Biochemist: The target is a bacterial transcriptional activator domain-containing protein from Lachnospiraceae bacterium MD335. Its site is mostly helical, with adjoining loops.

Target: MGRDPKWKKFAELTARCYKEAENGNTLNACWNDAFNALMDVIMQERAADSGFARELGDLEQLTDFKFNIVGVVLDYFDRLWQVGDYQTICTNGDRIISAFDWRVESSSAIRLRVVNALMKLGRRDAAVAYCMEWMKAEPEDVNAVMTKEALLTDTEEDS

Starting minibinder: MKLKFEDGFNEEEAEEWKEENKELVKEKFEELEEKYPKLFSKDNKFLFDDFLFTKYLIYQAKK

Here is the predicted structure of the unmutated complex.
């Protein structure tokens, strides 16, 4: 798995991303390339096996926990947040959420980041609608309801 | 400012905000328990803390 050329590209790109971050370099292209390399692995493997890694956590097992894939994905979105690229959080959040079934694990860590990005873009009504679609897609995920209700009551809160 | 779920938030700032807002958020949480009894009927002792943190995250996103 780690010797597969597809995973080697992902590994090399993520190593560069973290090295550039240590140097203070804010090159979003490195992080975008790493994320796209991950999505390419998923799509290529799915073309050969439609049952390939239907949960995000399966990817870590398939790579023998050699990559902290969940951590890289969240660091990527946190990097986008740092540089203010909220639209890409929304777009790529949708891409990776759509890639998995989310029957075993909650998508909430990613979806909450998308909700916050929508709020930064000034799109509160879209953030509420996103939570309503989240509730439909994952009806047992209490995080969807809690996030929606947190949005609806945010204007009643004393600072 | 950076938004992080595990280790990235200023712990003192987050705890101060949570303490200042805990009672108001608790009132809303109890309303949610009544409104969505099936989702909240599971014995999960961390749900209120999760809701409080979610409110904090949304507050941070508005700043």
């Amino acid at each position: 798995m780690g010797r597969d050329p597809k995973w080697k590209k992902f590994a090399e790109l993520t190593a560069r991303c973290y090295k550039e971050a240590e140097n203070g370099n804010t090159l979003n292209a490195c992080w975008n390339d790493a994320f796209n390399a991950l999505m390419d692995v998923i799509m290529q493997e799915r073309a050969a096996d439609s049952g390939f890694a239907r949960e995000l956590g399966d990817l870590e097992q398939l790579t023998d926990f050699k990559f902290n894939i969940v951590g890289v994905v969240l660091d990527y979105f946190d990097r986008l947040w740092q540089v203010g690229d909220y639209q890409t959080i929304c777009t790529n959040g949708d891409r990776i959420i759509s890639a998995f079934d989310w029957r075993v694990e909650s998508s909430s860590a990613i979806r909450l980041r998308v909700v916050n990005a929508l709020m930064k873009l000034g799109r509160r009504d879209a953030a509420v609608a996103y939570c309503m679609e989240w509730m439909k897609a994952e009806p047992e995920d209490v995080n969807a309801v809690m996030t929606k209700e947190a949005l609806l009551t945010d204007t009643e809160e004393d600072s | 400012m950076k938004l992080k779920f595990e280790d990235g938030f200023n712990e003192e700032e987050a705890e101060e905000w949570k303490e200042e807002n805990k009672e108001l958020v608790k009132e809303k949480f109890e309303e949610l328990e009544e409104k969505y009894p099936k989702l909240f009927s599971k014995d999960n002792k961390f749900l209120f803390d999760d809701f409080l943190f979610t409110k904090y995250l949304i507050y941070q996103a508005k700043k």

Structural biologist: All structures and binding effects here are predicted, not measured. Changes always refer to the 63-residue binder, and residues numbered higher belong to the target.

Biochemist: How does K2N+K4A fare? In the binder's opening loop, Lys2 has no stable contact and Lys4 grazes target Asp78.

Structural biologist: It scores far below the start. Asn2 stays free, Ala4 brushes Leu112 and Asn116, the binder shifts, and Lys55 loses its hydrogen bond to Thr153. Such faint local contacts hardly explain the drop.

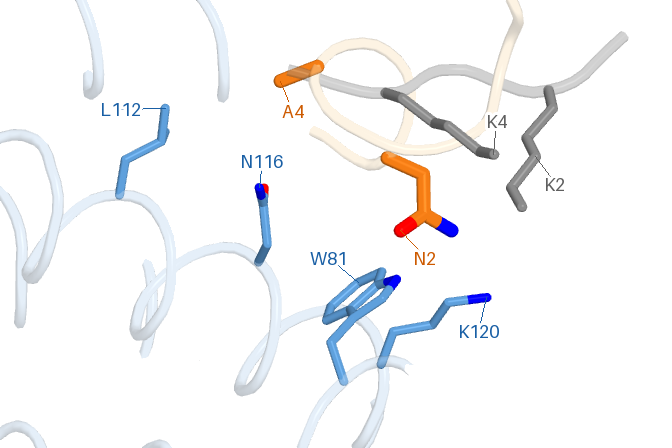
K2N+K4A is overlaid near Leu112 and Asn116, with old side chains gray, new ones orange and target residues blue. These views use one predicted model apiece and draw its polar contacts as dashes; the description keeps to bonds found in a majority of the models.

Biochemist: And K55M+K62R, in helix 3? Lys55 touches Ala150 and hydrogen-bonds to Thr153; Lys62 touches Met119 and salt-bridges Asp154.

Structural biologist: This candidate ranks higher and becomes the current lead. Met55 rests against Ala150 and Thr153, while Arg62 trades the salt bridge for a hydrogen bond to Leu151's backbone, despite nearby Arg124. Methionine may suit that uncharged patch, but either change could be responsible.

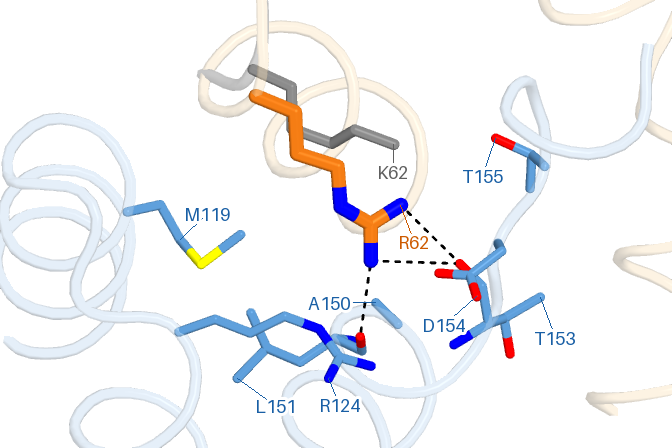
K62R is shown with Met119, Arg124, Leu151 and Asp154.

Biochemist: What about E31L+F51Y? Glu31 sits near the like-charged Glu149, and Phe51 contacts Met146 and Glu149.

Structural biologist: Predicted affinity is much lower than the current lead's. Leu31 makes no lasting contact, and Tyr51 meets Met146 and Ala150. Its hydroxyl may be costly to bury there.

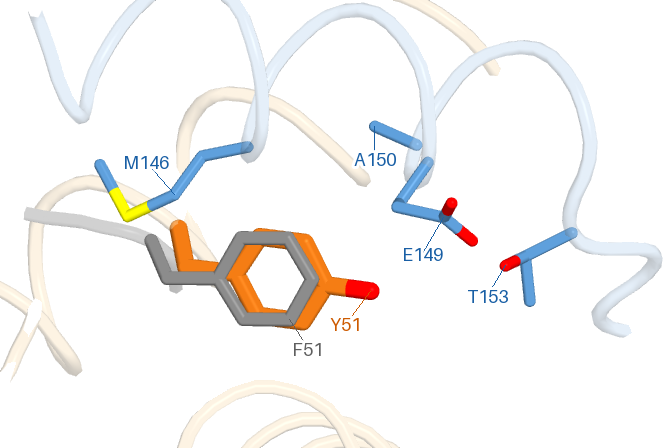
F51Y appears beside Met146, Glu149 and Ala150.

Biochemist: Take L57V+R62K. Leu57 grazes Asn116, and Arg62 bonds to Leu151's backbone.

Structural biologist: It ranks far lower. Val57 meets Trp81, Asn116 and Lys120, and Lys62 regains Asp154, but the binder moves and Phe5 leaves Trp81 and Arg113. That rearrangement may outweigh the restored salt bridge.

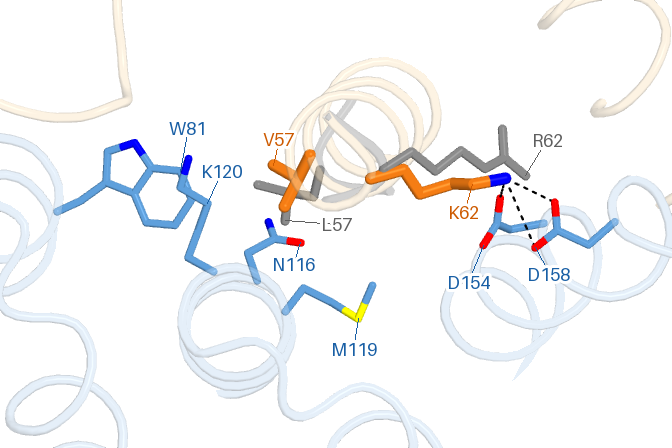
L57V+R62K is overlaid near Trp81, Asn116 and Asp154.

Biochemist: In L3F+W17F, loop residue Leu3 starts against target Trp31, and helix 1's Trp17 against Thr155. What happens?

Structural biologist: It scores about level, so the current lead stays. Phe3 moves to Leu112 and Arg113, while Phe17 keeps Thr155, suggesting a smaller ring suffices there.

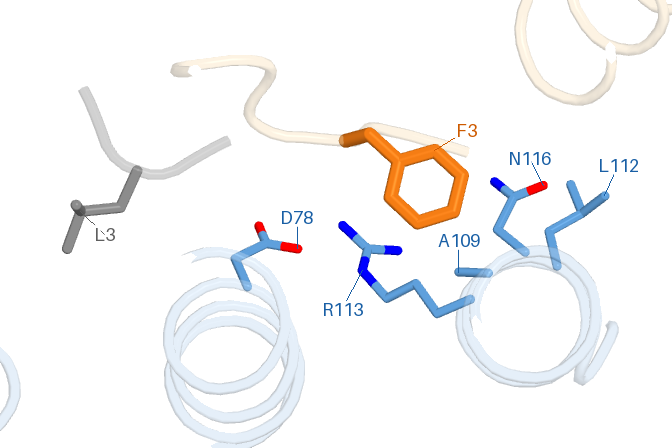
L3F is overlaid beside Leu112 and Arg113.

Biochemist: And L32M+F40Y? Leu32 touches Met146 and Glu149; Phe40, in helix 2, covers Val142, Val145 and Met146.

Structural biologist: It is predicted to bind much worse. Met32 keeps both partners, but Tyr40 leaves its patch, which plausibly is too nonpolar for a hydroxyl.

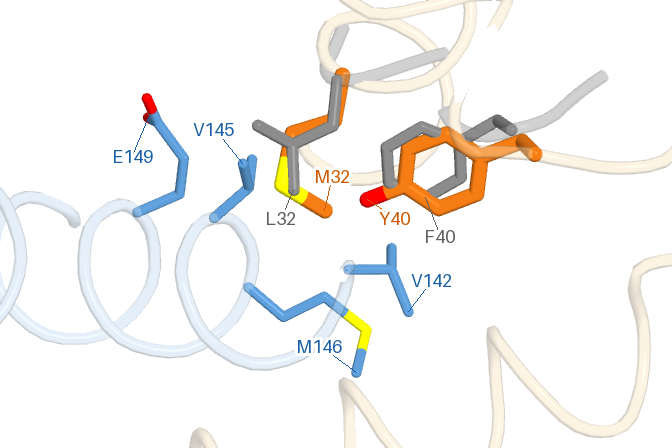
L32M+F40Y appears with Val142, Val145, Met146 and Glu149.

Biochemist: What of F5K+F40I? Phe40 covers that patch, while Phe5 touches Trp81, Arg113 and Asn116, its backbone bonding to Asp78.

Structural biologist: That scores far below the current lead. Neither replacement holds a contact, and the binder repositions. Losing both rings probably loosens separate anchors.

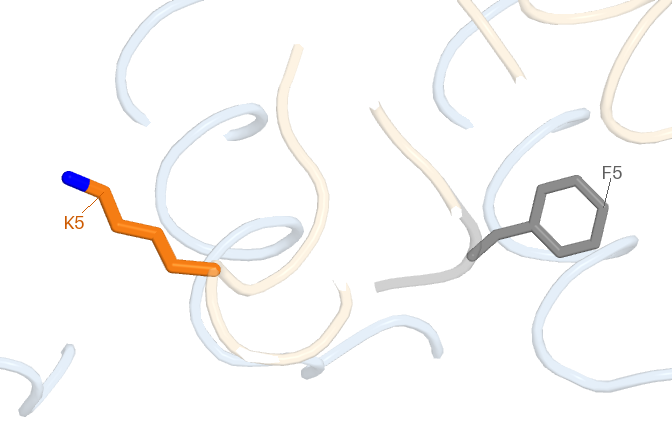
F5K is overlaid with no target residue close enough to draw.

Biochemist: How about F29L+K63R? Phe29 only brushes Met146, and the terminal Lys63 brushes Lys120.

Structural biologist: Predicted affinity is essentially unchanged, and neither is kept. Leu29 has no stable partner and Arg63 still skims Lys120, so both positions seem peripheral.

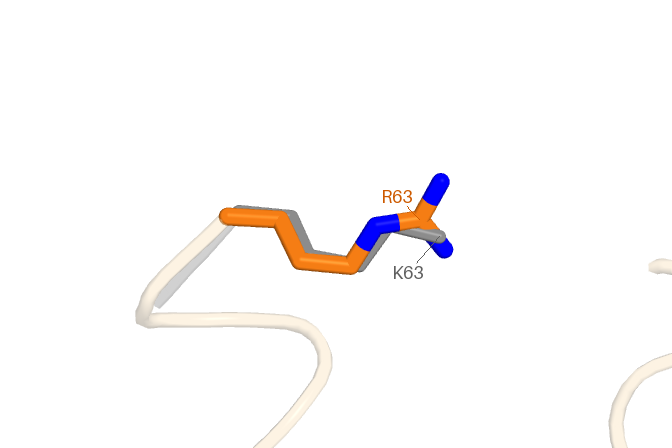
K63R is shown with no target residue in drawing range.

Biochemist: And G8L+L57F? Gly8, in the loop, contacts nothing steadily, and Leu57 grazes Asn116.

Structural biologist: This candidate is predicted to bind better and becomes the current lead. Leu8 lies against Asp78, Trp81 and Gln82. Phe57 covers Leu112, Arg113 and Asn116, its backbone hydrogen-bonding to Asn116. Both probably bury more surface, though their contributions cannot be separated.

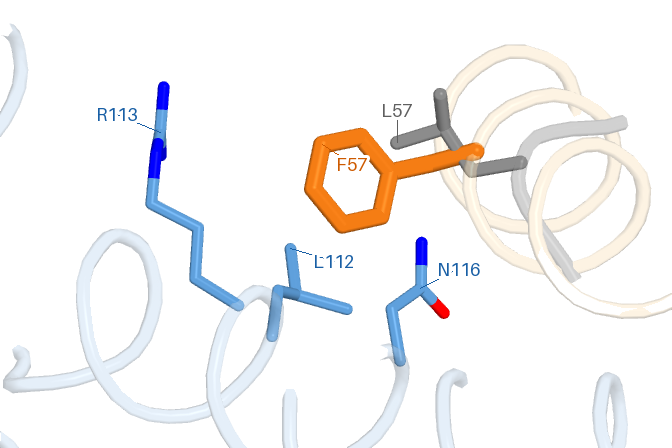
L57F appears with Leu112, Arg113 and Asn116.

Biochemist: What about L47Y+A61L, in helix 3? Leu47 skims Val142 and Met146; Ala61 sits against Asn116 and Met119.

Structural biologist: It is expected to hurt greatly. Tyr47 touches Val142 and Leu61 adds Trp81 and Lys120, but Phe57 loses Leu112 and its hydrogen bond. Extra bulk may unseat the helix.

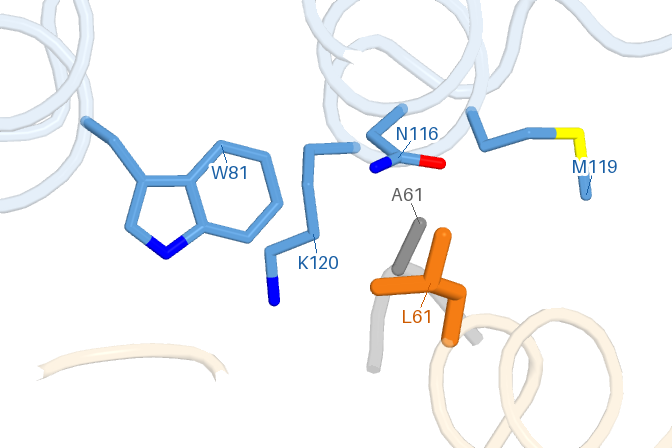
A61L is shown among Trp81, Asn116, Met119 and Lys120.

Biochemist: And L24T+A61T? Leu24, in helix 1, contacts Thr153 and Thr155, with Ala61 placed as before.

Structural biologist: It ranks lower. Thr24 merely grazes Glu157, while Thr61 adds Lys120. Lost packing at 24 or crowding at 61 could explain it.

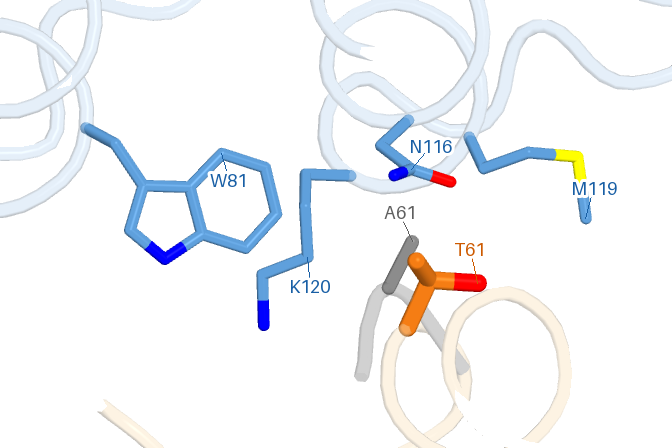
A61T appears beside Asn116, Met119 and Lys120.

Biochemist: Consider F57N+R62W. Phe57 covers Leu112, Arg113 and Asn116, and Arg62 now bonds to the backbones of Leu151 and Thr153.

Structural biologist: Predicted affinity is lower. Asn57 scarcely reaches Asn116, and Trp62 leans on Met119 and Arg124 without those hydrogen bonds. Both losses probably matter.

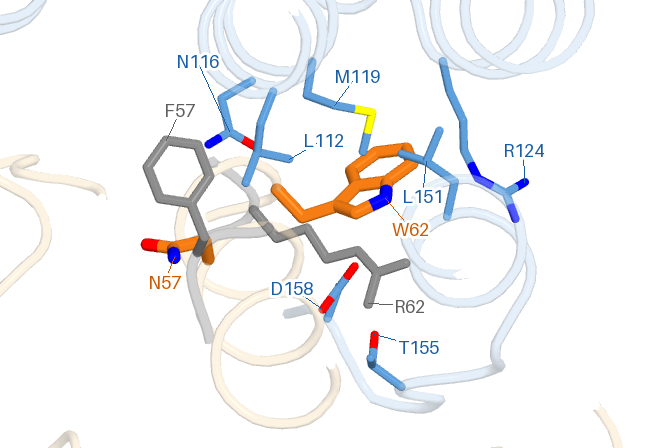
F57N+R62W is shown with Leu112, Asn116, Met119 and Arg124.

Biochemist: How does E31W+F40N do? Glu31 neighbors Glu149, and Phe40 covers Val142, Val145 and Met146.

Structural biologist: It scores below the current lead. Binder Trp31 rests on Glu149, but Asn40 disengages and Leu39 loses Glu140 and Val145. A small amide seems a poor match for that greasy patch.

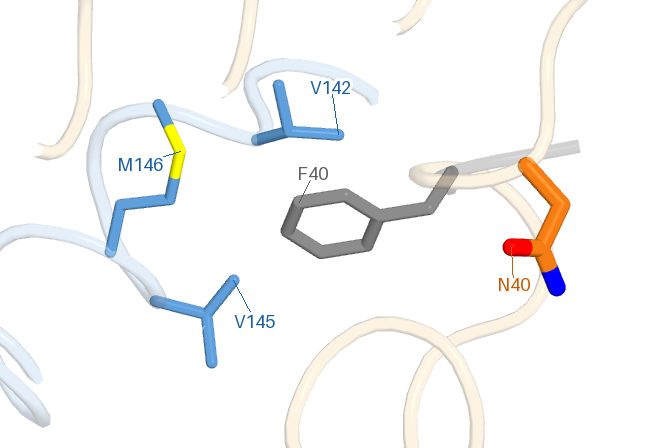
F40N appears with Val142, Val145 and Met146.

Biochemist: And M1L+F57T? Met1 has no regular partner, while Phe57 spans Leu112, Arg113 and Asn116.

Structural biologist: It is predicted to bind worse. The binder shifts, with Leu1 brushing Asp75 and Asp78. Thr57 hydrogen-bonds to Asn116 and touches Met119 and Lys120, which apparently cannot replace the ring's packing.

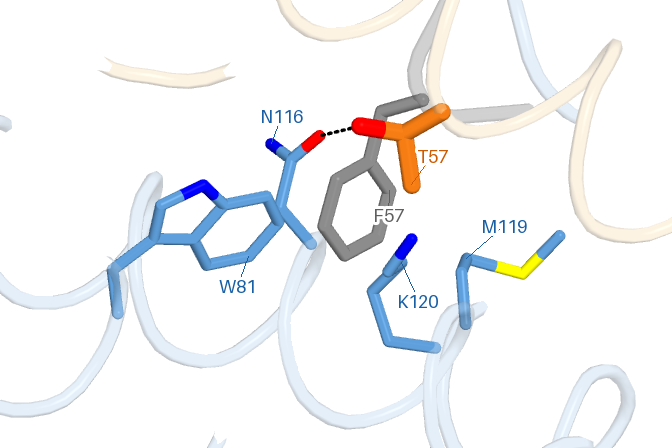
F57T is overlaid near Asn116, Met119 and Lys120.

Biochemist: What about T54I+I58H, in helix 3? Thr54 touches Thr147, and Ile58 touches Ala150 and Leu151.

Structural biologist: It ranks about the same and is not kept. Ile54 adds Leu112 and Met146; His58 adds Met119 and a hydrogen bond to Ala150's backbone. Losses elsewhere, including Phe57's hydrogen bond, may cancel the gains.

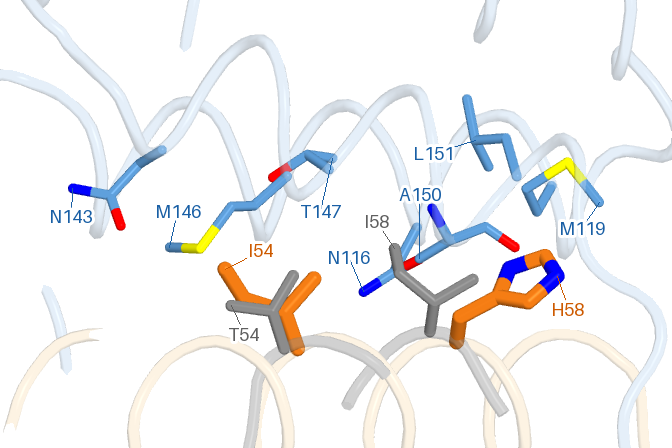
T54I+I58H is shown with Met119, Met146, Thr147 and Ala150.

Biochemist: And F51L+T54I? Phe51 lies against Met146 and Glu149, and Thr54 against Thr147.

Structural biologist: This pair is expected to hurt. Ile54 again adds Leu112 and Met146, while Leu51 keeps only Met146. Since Ile54 was tolerated alongside His58, the missing ring is the likelier cause.

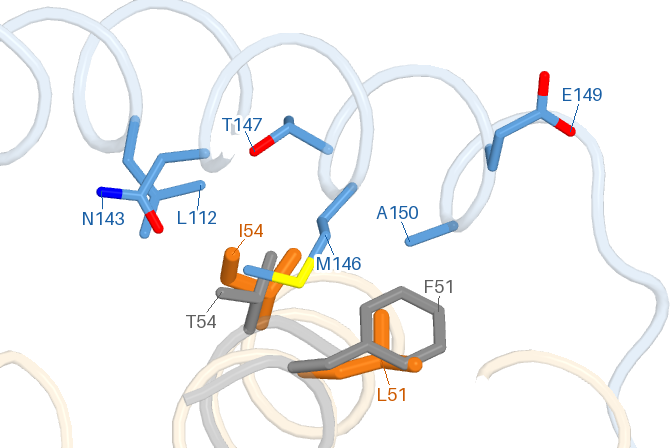
F51L+T54I appears with Leu112, Met146, Thr147 and Glu149.

Biochemist: How about K28R+L32G, in helix 1? Lys28 touches Thr153, and Leu32 touches Met146 and Glu149.

Structural biologist: It ranks lower. Arg28 keeps Thr153, but Gly32 hardly reaches Met146. Glycine removes packing and may weaken the helix.

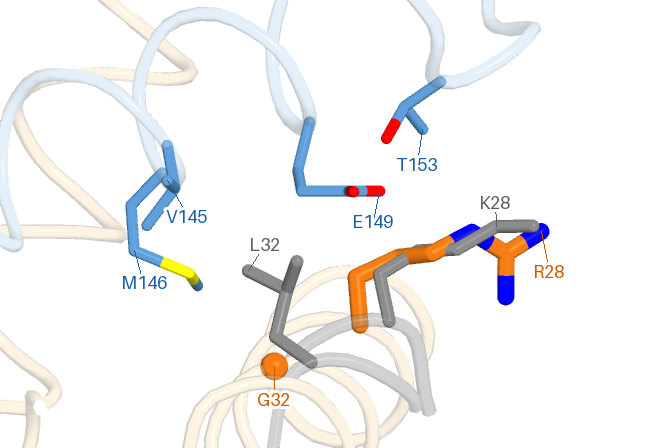
K28R+L32G is shown near Met146, Glu149 and Thr153.

Biochemist: Which design is best overall?

Structural biologist: The one carrying G8L+K55M+L57F+K62R, which ranks higher than the start and has a confidently predicted interface.

Its sequence: MKLKFEDLFNEEEAEEWKEENKELVKEKFEELEEKYPKLFSKDNKFLFDDFLFTMYFIYQARK

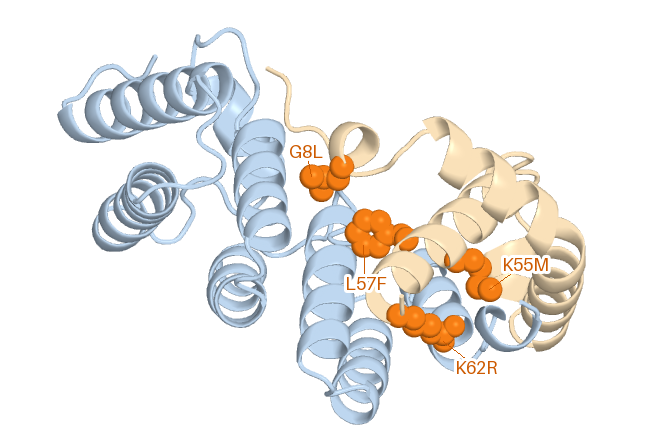
The whole complex shows the target pale blue, the binder pale orange and side chains that differ from the start as orange spheres.

Biochemist: So what does this target want from a binder?

Structural biologist: Changes came in pairs, so individual preferences are inferences. The predictions favor phenylalanine at binder position 40, on Val142, Val145 and Met146; at 51, on Met146 and Glu149; and at 57, on Leu112, Arg113 and Asn116. Around these, they favor leucines at 8, 24 and 32, methionine at 55, a small alanine at 61, and arginine at 62 reaching the target backbone, with the opening loop's Lys2, Lys4 and Phe5 retained. They disfavor shrinking those rings, adding hydroxyls at 40 or 51, enlarging 61, or placing glycine at 32, even when new salt bridges form elsewhere.